# Design review: a nanobody against a DOMON-like domain

The target is a DOMON-like domain-containing protein from Synechococcaceae, and the sequence used may be just one domain of it.

Target sequence: MEPQLQPEAQSFTLVPFRSAPATPDHPTADPCLPGLSLTGFIQRLGPELRIHYCLRAPLAELLVPPPAQQPQRCDGLWMHTCLEAFLAVEGDDRYWEINLSPSGDWNVYRLEGYRLGLTPEASVRALPFLSQQSPQQLELAFHCHLPPPLAAAASVQVGISAVIEHRGGALSTWALDHPGPEADFHRREGFLLRI

Starting nanobody (VHH): QVQLVESGGRLVQTGGSLRLSCAASGDIDDDYYMGWFRQAPGKEREFVAAINLKGGSTYYADSVAGRFTISRDNAKNTVALQMNSLKPEDTAIYYCAAFWHHSLNRAFAYWGQGTQVTVSS

This is the structural model for those sequences.
Amino acid sequence: MEPQLQPEAQSFTLVPFRSAPATPDHPTADPCLPGLSLTGFIQRLGPELRIHYCLRAPLAELLVPPPAQQPQRCDGLWMHTCLEAFLAVEGDDRYWEINLSPSGDWNVYRLEGYRLGLTPEASVRALPFLSQQSPQQLELAFHCHLPPPLAAAASVQVGISAVIEHRGGALSTWALDHPGPEADFHRREGFLLRI
Amino acid sequence: QVQLVESGGRLVQTGGSLRLSCAASGDIDDDYYMGWFRQAPGKEREFVAAINLKGGSTYYADSVAGRFTISRDNAKNTVALQMNSLKPEDTAIYYCAAFWHHSLNRAFAYWGQGTQVTVSS
């Protein structure tokens, strides 16, 4: 067995997308929950990606899907609380989207270009995860064996984001950065990490 | 070029039921969802329900879960919203939408013109 250099984990902090400022005649729909924060760390170990999210909030004020008995690949997870990562290689128009519900339900998609050619990534058949929850905190982590084009790359660009569903059904959207005029996690300008 | 036409909105009493329908013209890629949003006077448009055109999975806002059911008629490219146990707070203009995967804020969507639902006490 040859020794492996273990890269340092990289910390991140997500920031919320903010709609245009409210006026007296048009109150903002952006939910406001003081003290809500979303942080974590990411690490690549050879062909394996690991991401850990820490959501600090009074969870009673959020809608957090309960653990599933048998977590499955699912579409539409982003319509509720969902932790996400986007992966790409510089110079390649393809990118991948990872979705993880607090329930453990998941998906990994391949896209052939910006919002084009969406298909499930067949090379990923499971997304192992761990979760821990207290009244004030949700921790969620997953491991993903990288699809072959990403596993072969010396450097992978990463976007990290989340959708948080609040009591009453409003969504807040969180990412490393919000480069456009709307919440759009698919913009490559937001893939700010390198692993 | 997708056009969406809603029908079925009307006045109903609290506790009543109503079925809305939305017909799509043109080709909708099965990467799209179809669904319903609503807007009460002075409020932002809010999500109600959606169905994934690829697999038929359904999604509901917490405020309507258990009372509303979205369904699809594959033969007619039509989605329906069955609304039961209606409450005055369900009063709104209901819009049909077709929207692409991961359309947060619904920026990448086609919209119908809306149908008024009014729930009286």

The site on the target combines the helical residues W78 and M79, strand residues including the acidic E84 and E97, and loops around D75, R115 and E182 to H186. Numbering runs sequentially along each chain and follows no antibody scheme. All structures and outcomes described here are computed predictions; none comes from an experiment.

Each round makes substitutions in the working design, meaning the best binder so far.

## Round 1: D31P/Y33S/Y59L/H101F

With D31P/Y33S/Y59L/H101F, computed binding goes down sharply. The variant cannot be placed reliably, so only the old contacts offer clues. Binder Y33 (CDR1) and Y59 (CDR2) hydrogen-bond to the backbones of target G76 and D75, respectively, and binder H101 (CDR3) to target W78 and E97. The replacements probably cannot reproduce these bonds, though no single one can be blamed. The starting design stays.

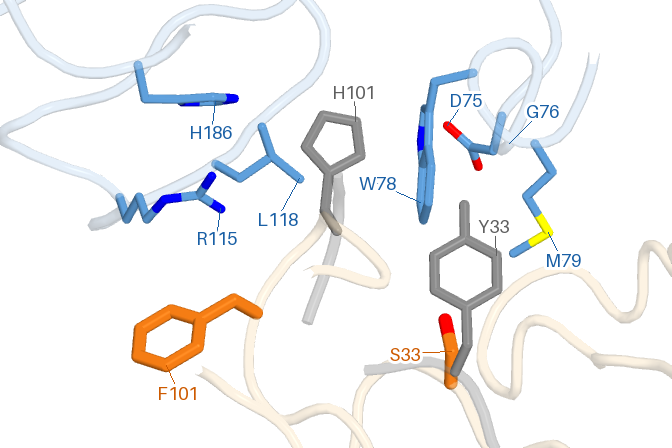
H101F and Y33S laid onto the earlier pose, with old side chains gray, new ones orange, and target residues including G76, W78 and M79 blue. Throughout, dashed lines are the polar contacts of just the one model drawn; some don't hold up in repeat predictions, and the text doesn't count them.

## Round 2: Y59D/F99Y/S103T/N105D

Y59D/F99Y/S103T/N105D is predicted to be neutral and is not kept. Binder D59 trades the tyrosine's hydrogen bond to the target D75 backbone for one to target H80. In CDR3, Y99 stays against target W78 but loses M79, while binder D105 reaches target E182. Gains and losses may roughly cancel.

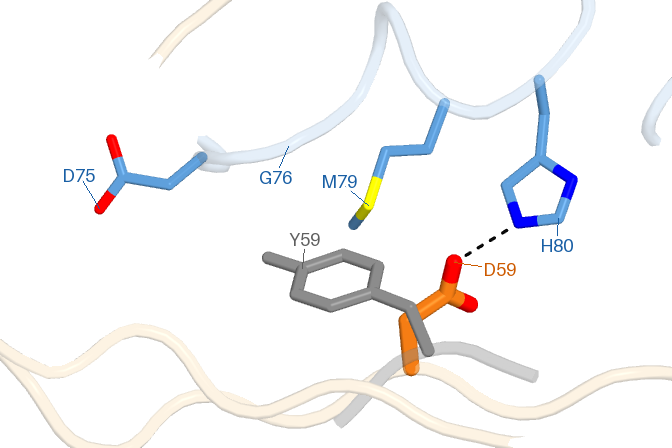
Y59D with target D75, G76, M79 and H80.

## Round 3: S103D

S103D is predicted to be beneficial and enters the working design. Serine and aspartate alike only graze target W78 from this CDR3 position. Nearby, binder H102 gains contact with target E97, while binder H101 and L104 lose their packing against target W78 and V163, respectively. These small shifts do not clearly explain the gain.

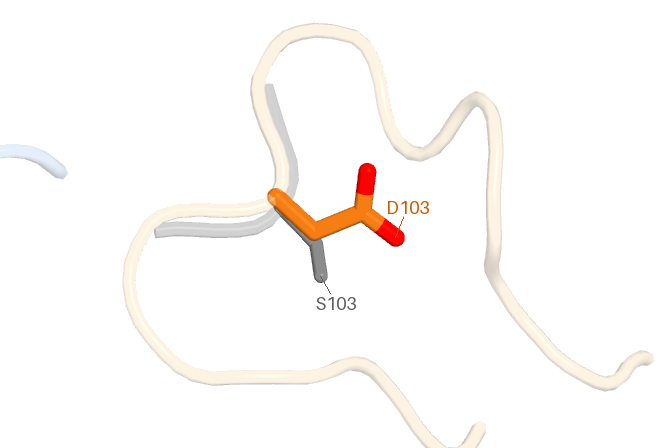
S103D, with no target residue close enough to be drawn.

## Round 4: Y33D/R106G

The Y33D/R106G variant is predicted to bind far worse and is dropped. Binder Y33 lies against target W78 and M79 and bonds to the G76 backbone, whereas the short, charged aspartate makes no lasting contact. Binder R106 only brushes the target before its removal, so the lost tyrosine is the likelier cause, although the pair does not isolate it.

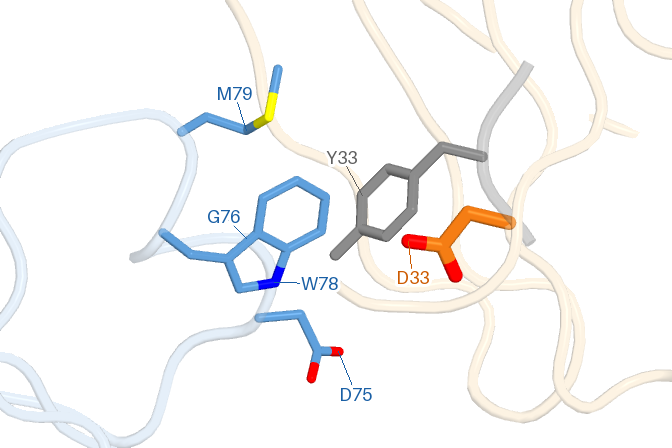
Y33D beside target D75, G76, W78 and M79.

## Round 5: K54L/Y59E/W100D/L104W

Predicted binding is greatly reduced by K54L/Y59E/W100D/L104W, and the working design stands. Binder D100 forms a salt bridge with target R115 in place of tryptophan's contacts with target L111, R115 and H186. Binder W104 spreads across target W78, V163, T173 and F185. Against these attractive additions, binder positions 52 and 59 lose their hydrogen bonds to target D75. Which substitution does the harm is unclear.

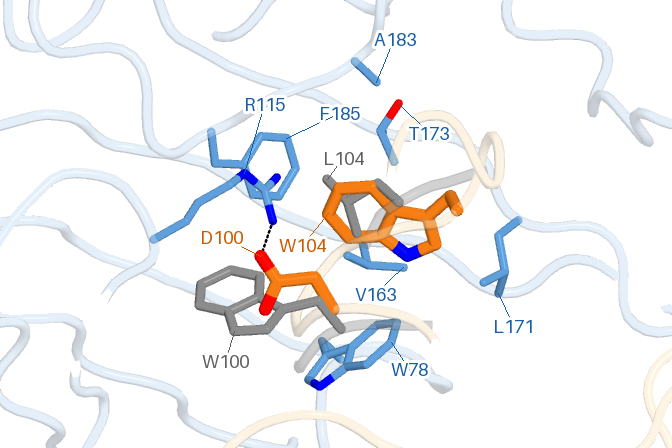
L104W and W100D among target W78, R115, V163, T173 and F185.

## Round 6: D29S/W100K/L104P/F108L

D29S/W100K/L104P/F108L is predicted to be deleterious and is set aside. Binder K100 gives up the tryptophan's contacts and may bring an unwelcome positive charge near target R115. Binder P104 exchanges target A183 and F185 for W78 and V163, and binder L108 keeps target R115 but loses E182 and D184. A looser hold on that target loop may contribute. Binder position 29 stays off the interface.

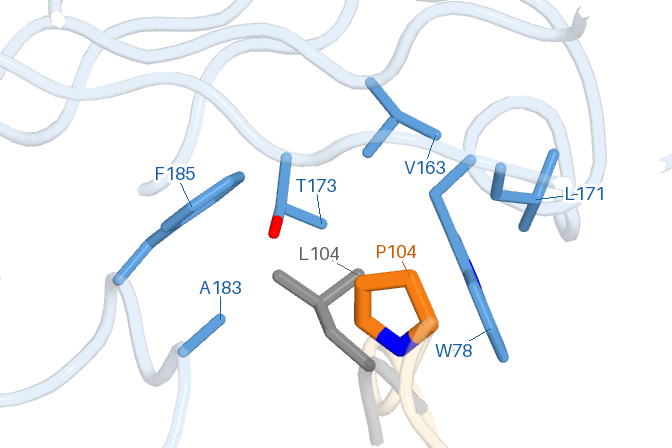
L104P with target W78, V163, T173, A183 and F185.

## Round 7: Y59F/H102S/L104V/A107N

Computed binding goes up with Y59F/H102S/L104V/A107N, and all four are carried forward. Binder F59 lacks the hydroxyl for the old hydrogen bond, but its ring covers target D75, G76 and M79. Binder S102 withdraws from target W78, E84, E97 and F185 while keeping a hydrogen bond to H186.

Binder V104 sits against the largely nonpolar patch of target V163, L171 and T173, and the amide of binder N107 adds a hydrogen bond to target E182. The credit belongs to the set as a whole.

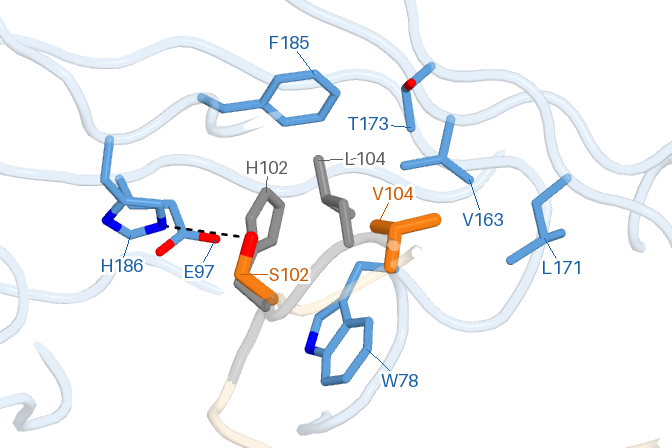
H102S and L104V with target W78, E97, V163, L171, T173 and H186.

## Round 8: S57L/F59L

S57L/F59L reduces predicted binding and is not adopted. Binder L59 retains only target M79 from the surface the ring covered. Binder L57 moves against target D75, but the hydrogen bond from binder N52 to that aspartate disappears. Leucine is plausibly a poor neighbour for a carboxylate and an incomplete substitute for a flat ring.

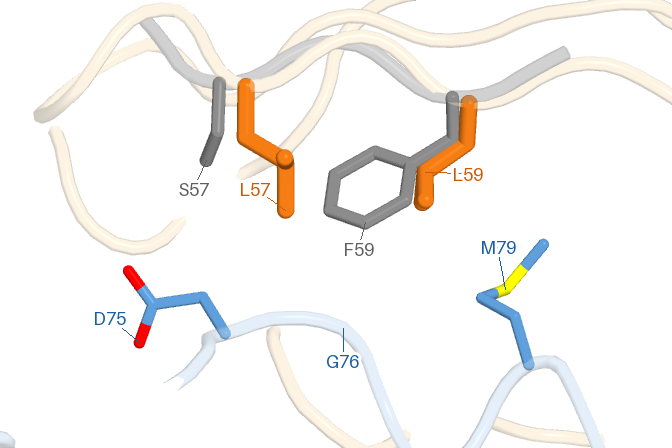
F59L and S57L beside target D75, G76 and M79.

## Round 9: Y33R

Y33R is predicted to be strongly deleterious, so the tyrosine stays. No dependable arrangement of the complex emerges. This lone substitution shows that binder position 33 matters. With the serine and aspartate variants, it suggests that the site favors a ring that can rest on target W78 and M79 while its hydroxyl reaches the G76 backbone.

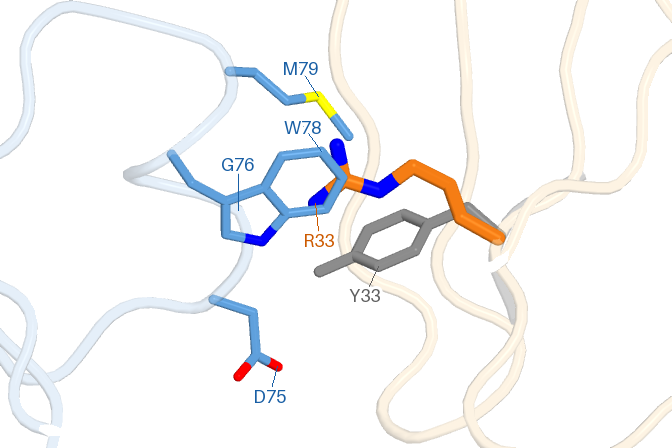
Y33R laid onto the earlier pose, with target D75, G76, W78 and M79.

## Round 10: R106V

Predicted binding is essentially unchanged by R106V, and the working design keeps its arginine. Binder R106 only skims target W78, and valine has no persistent contact. Neither charge nor length seems to count for much here, which supports Y33D as the main suspect in round 4.

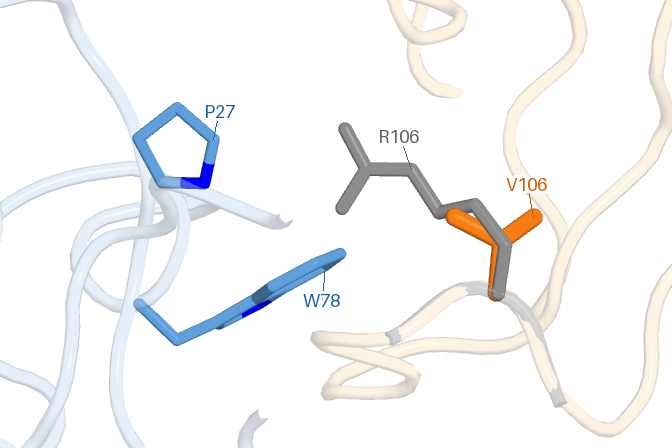
R106V with target P27 and W78.

## Round 11: S57Q/S102M/N107H/F108L

With S57Q/S102M/N107H/F108L, the nanobody is predicted to bind worse, and the set is discarded. Binder M102 refills the space the original histidine occupied, but places a nonpolar chain against the acidic target E84 and E97. Binder H107 loses the hydrogen bond to target E182, and binder L108 scarcely reaches target R115 and D184, where phenylalanine had rested. Any of these could outweigh the added packing.

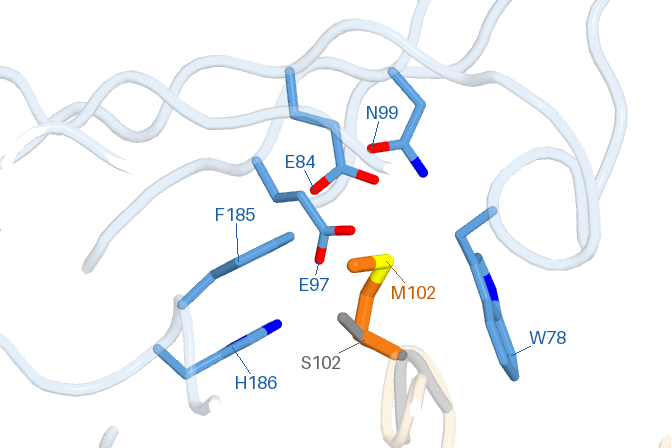
S102M among target W78, E84, E97, F185 and H186.

## Round 12: W100I/N105G

W100I/N105G improves predicted binding, and both join the working design. Binder I100 gives up tryptophan's packing against target L111, R115 and H186, and binder G105 only grazes target A183, so local contacts do not explain the gain. Elsewhere, binder Y33 settles against target G76, and binder F47 and A50 against target M79. A less bulky, more flexible CDR3 may let the rest of the nanobody seat better.

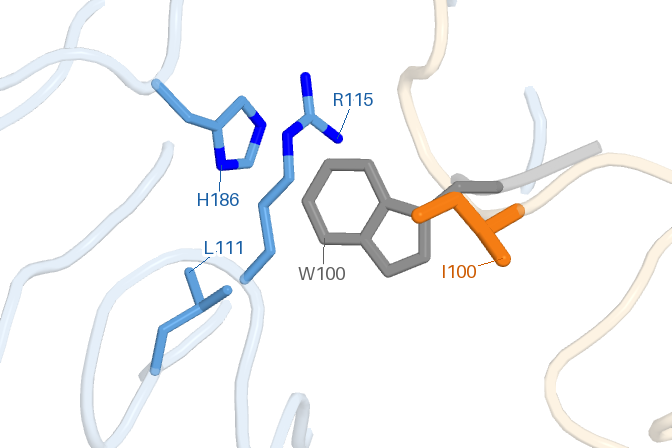
W100I beside target L111, R115 and H186.

## Round 13: H101V

Computed binding goes down steeply with H101V, which is rejected. The variant has no trustworthy placement on the target. Binder H101 hydrogen-bonds to target E97, lies against Y109 and L118, and uses its backbone to bond to target R115. Valine has neither a polar group for the acid nor a ring for its neighbours, a likely reason for the loss.

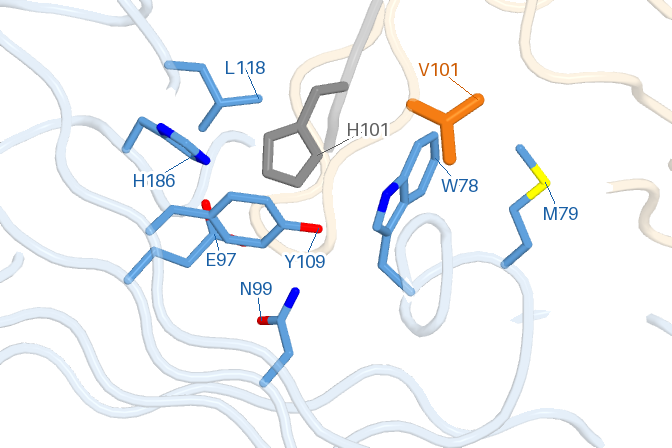
H101V laid onto the earlier pose, with target W78, E97, Y109 and L118.

## Round 14: F99W/F108Y

F99W/F108Y is predicted to bind much worse, so both phenylalanines remain. In the working design, binder F99 meets target W78 and M79, and binder F108 meets target Y114 and R115. The variant's binding geometry is uncertain. The larger indole may crowd the target helix, or the added hydroxyl may fit poorly, but the two effects cannot be separated.

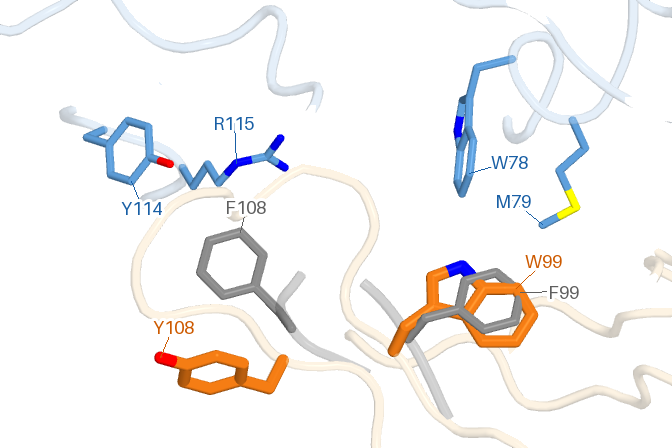
F99W and F108Y laid onto the earlier pose, with target W78, M79, Y114 and R115.

## Round 15: F59Y/D103S

F59Y/D103S, which restores two starting residues, greatly reduces predicted binding and is not kept. Binder Y59 regains its hydrogen bond to the target D75 backbone, while binder S103 loses the aspartate's faint contact with target R115. Binder Y33 and F108 lose their packing against target G76 and Y114, respectively. The contacts hardly account for so large a drop, although round 3 points toward the lost aspartate.

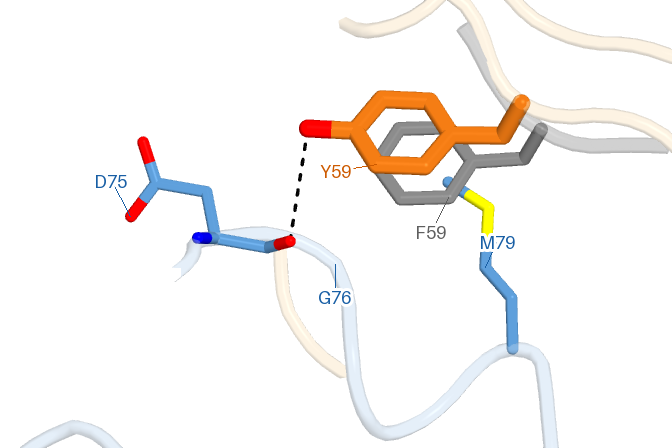
F59Y with target D75, G76 and M79.

## Round 16: F59Y/H101D/S102H/N107G

F59Y/H101D/S102H/N107G is predicted to be highly deleterious, leaving the working design as it is. No reliable complex is available to inspect. Binder D101 would face target E97 with a like charge, and binder G107 removes the side chain that meets target E182. Repulsion at binder position 101 is plausible, but the other substitutions may share the blame.

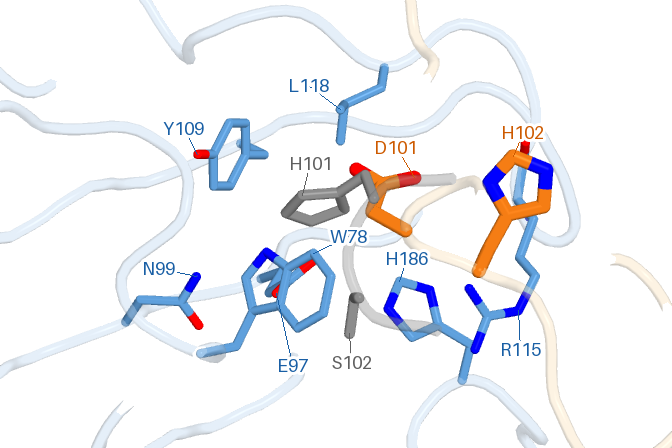
H101D and S102H laid onto the earlier pose, with target E97, Y109, R115 and H186.

## Round 17: H101T

H101T sends computed binding far down, and the histidine is retained. Again the nanobody cannot be positioned with confidence. Threonine can form hydrogen bonds, but is probably too short to reach target E97 while filling the space beside Y109 and L118. Polarity alone appears insufficient.

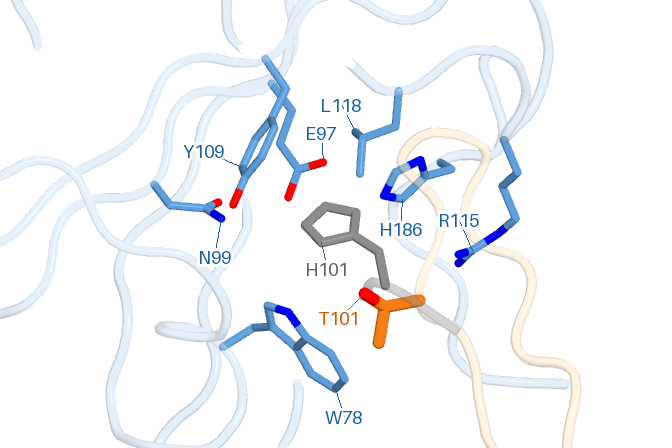
H101T laid onto the earlier pose, with target E97, Y109, R115 and L118.

## Round 18: D103V

The D103V variant is predicted to bind far worse and is dropped. Binder D103 only brushes target W78 and R115, whereas valine makes real contact with target A183. However, the nanobody shifts: binder Y33 loses its hydrogen bond and packing with target G76, and framework D62 leaves target L63. The aspartate may support the shape of CDR3 or complement the charge of target R115 from a distance.

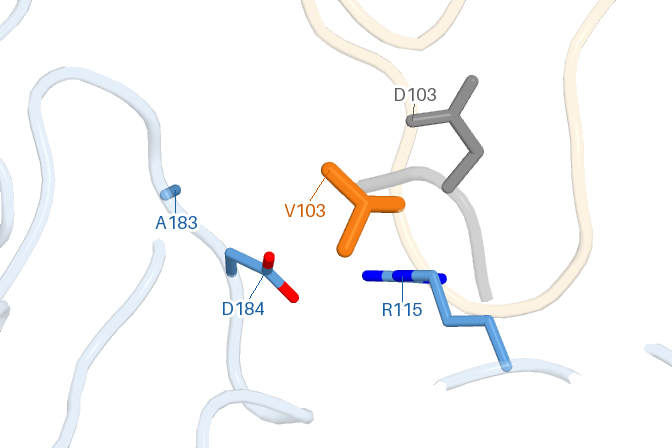
D103V with target R115, A183 and D184.

## Final design: Y59F/W100I/H102S/S103D/L104V/N105G/A107N

The best design is the one reached in round 12, which accumulates the substitutions of rounds 3, 7 and 12. It is predicted to bind far better than the start, and its interface is modelled with confidence.

Final sequence: QVQLVESGGRLVQTGGSLRLSCAASGDIDDDYYMGWFRQAPGKEREFVAAINLKGGSTFYADSVAGRFTISRDNAKNTVALQMNSLKPEDTAIYYCAAFIHSDVGRNFAYWGQGTQVTVSS

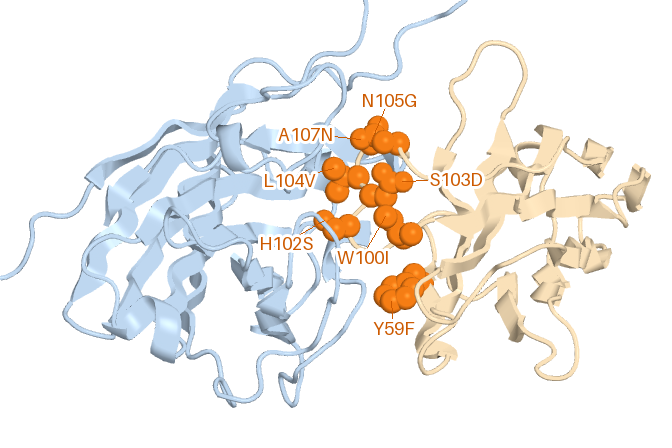
The whole final complex, with the target pale blue, the binder pale orange and side chains that differ from the start as orange spheres.

## What this target wants from a binder

The predictions favor aromatic cover for the target's W78 and M79. Binder Y33 and F99 meet both, with Y33 also bonding to the target G76 backbone, while binder F47, A50 and F59 gather around target M79. The evidence is firmest for tyrosine at binder position 33, since positions 59 and 99 change only in combinations.

In CDR3, they favor H101, whose polar ring bonds to target E97 and fits against Y109 and L118. Every variant that replaces it is predicted to bind far worse. Aspartate is preferred at binder position 103 despite making little direct contact. Around these, the favored combinations use the smaller binder residues I100, S102, V104 and G105, with N107 against target E182 and binder F108 against target Y114 and R115. Binder position 106 tolerates valine.

The predictions argue against replacing binder Y33 or H101, or removing the acid at 103. Less conclusively, they disfavor leucine at binder positions 59 and 108, and enlarging F99 and F108 together. Extra local contact is a poor guide by itself, because a new salt bridge, a restored hydrogen bond and a fuller pocket each appear in variants with reduced predicted binding.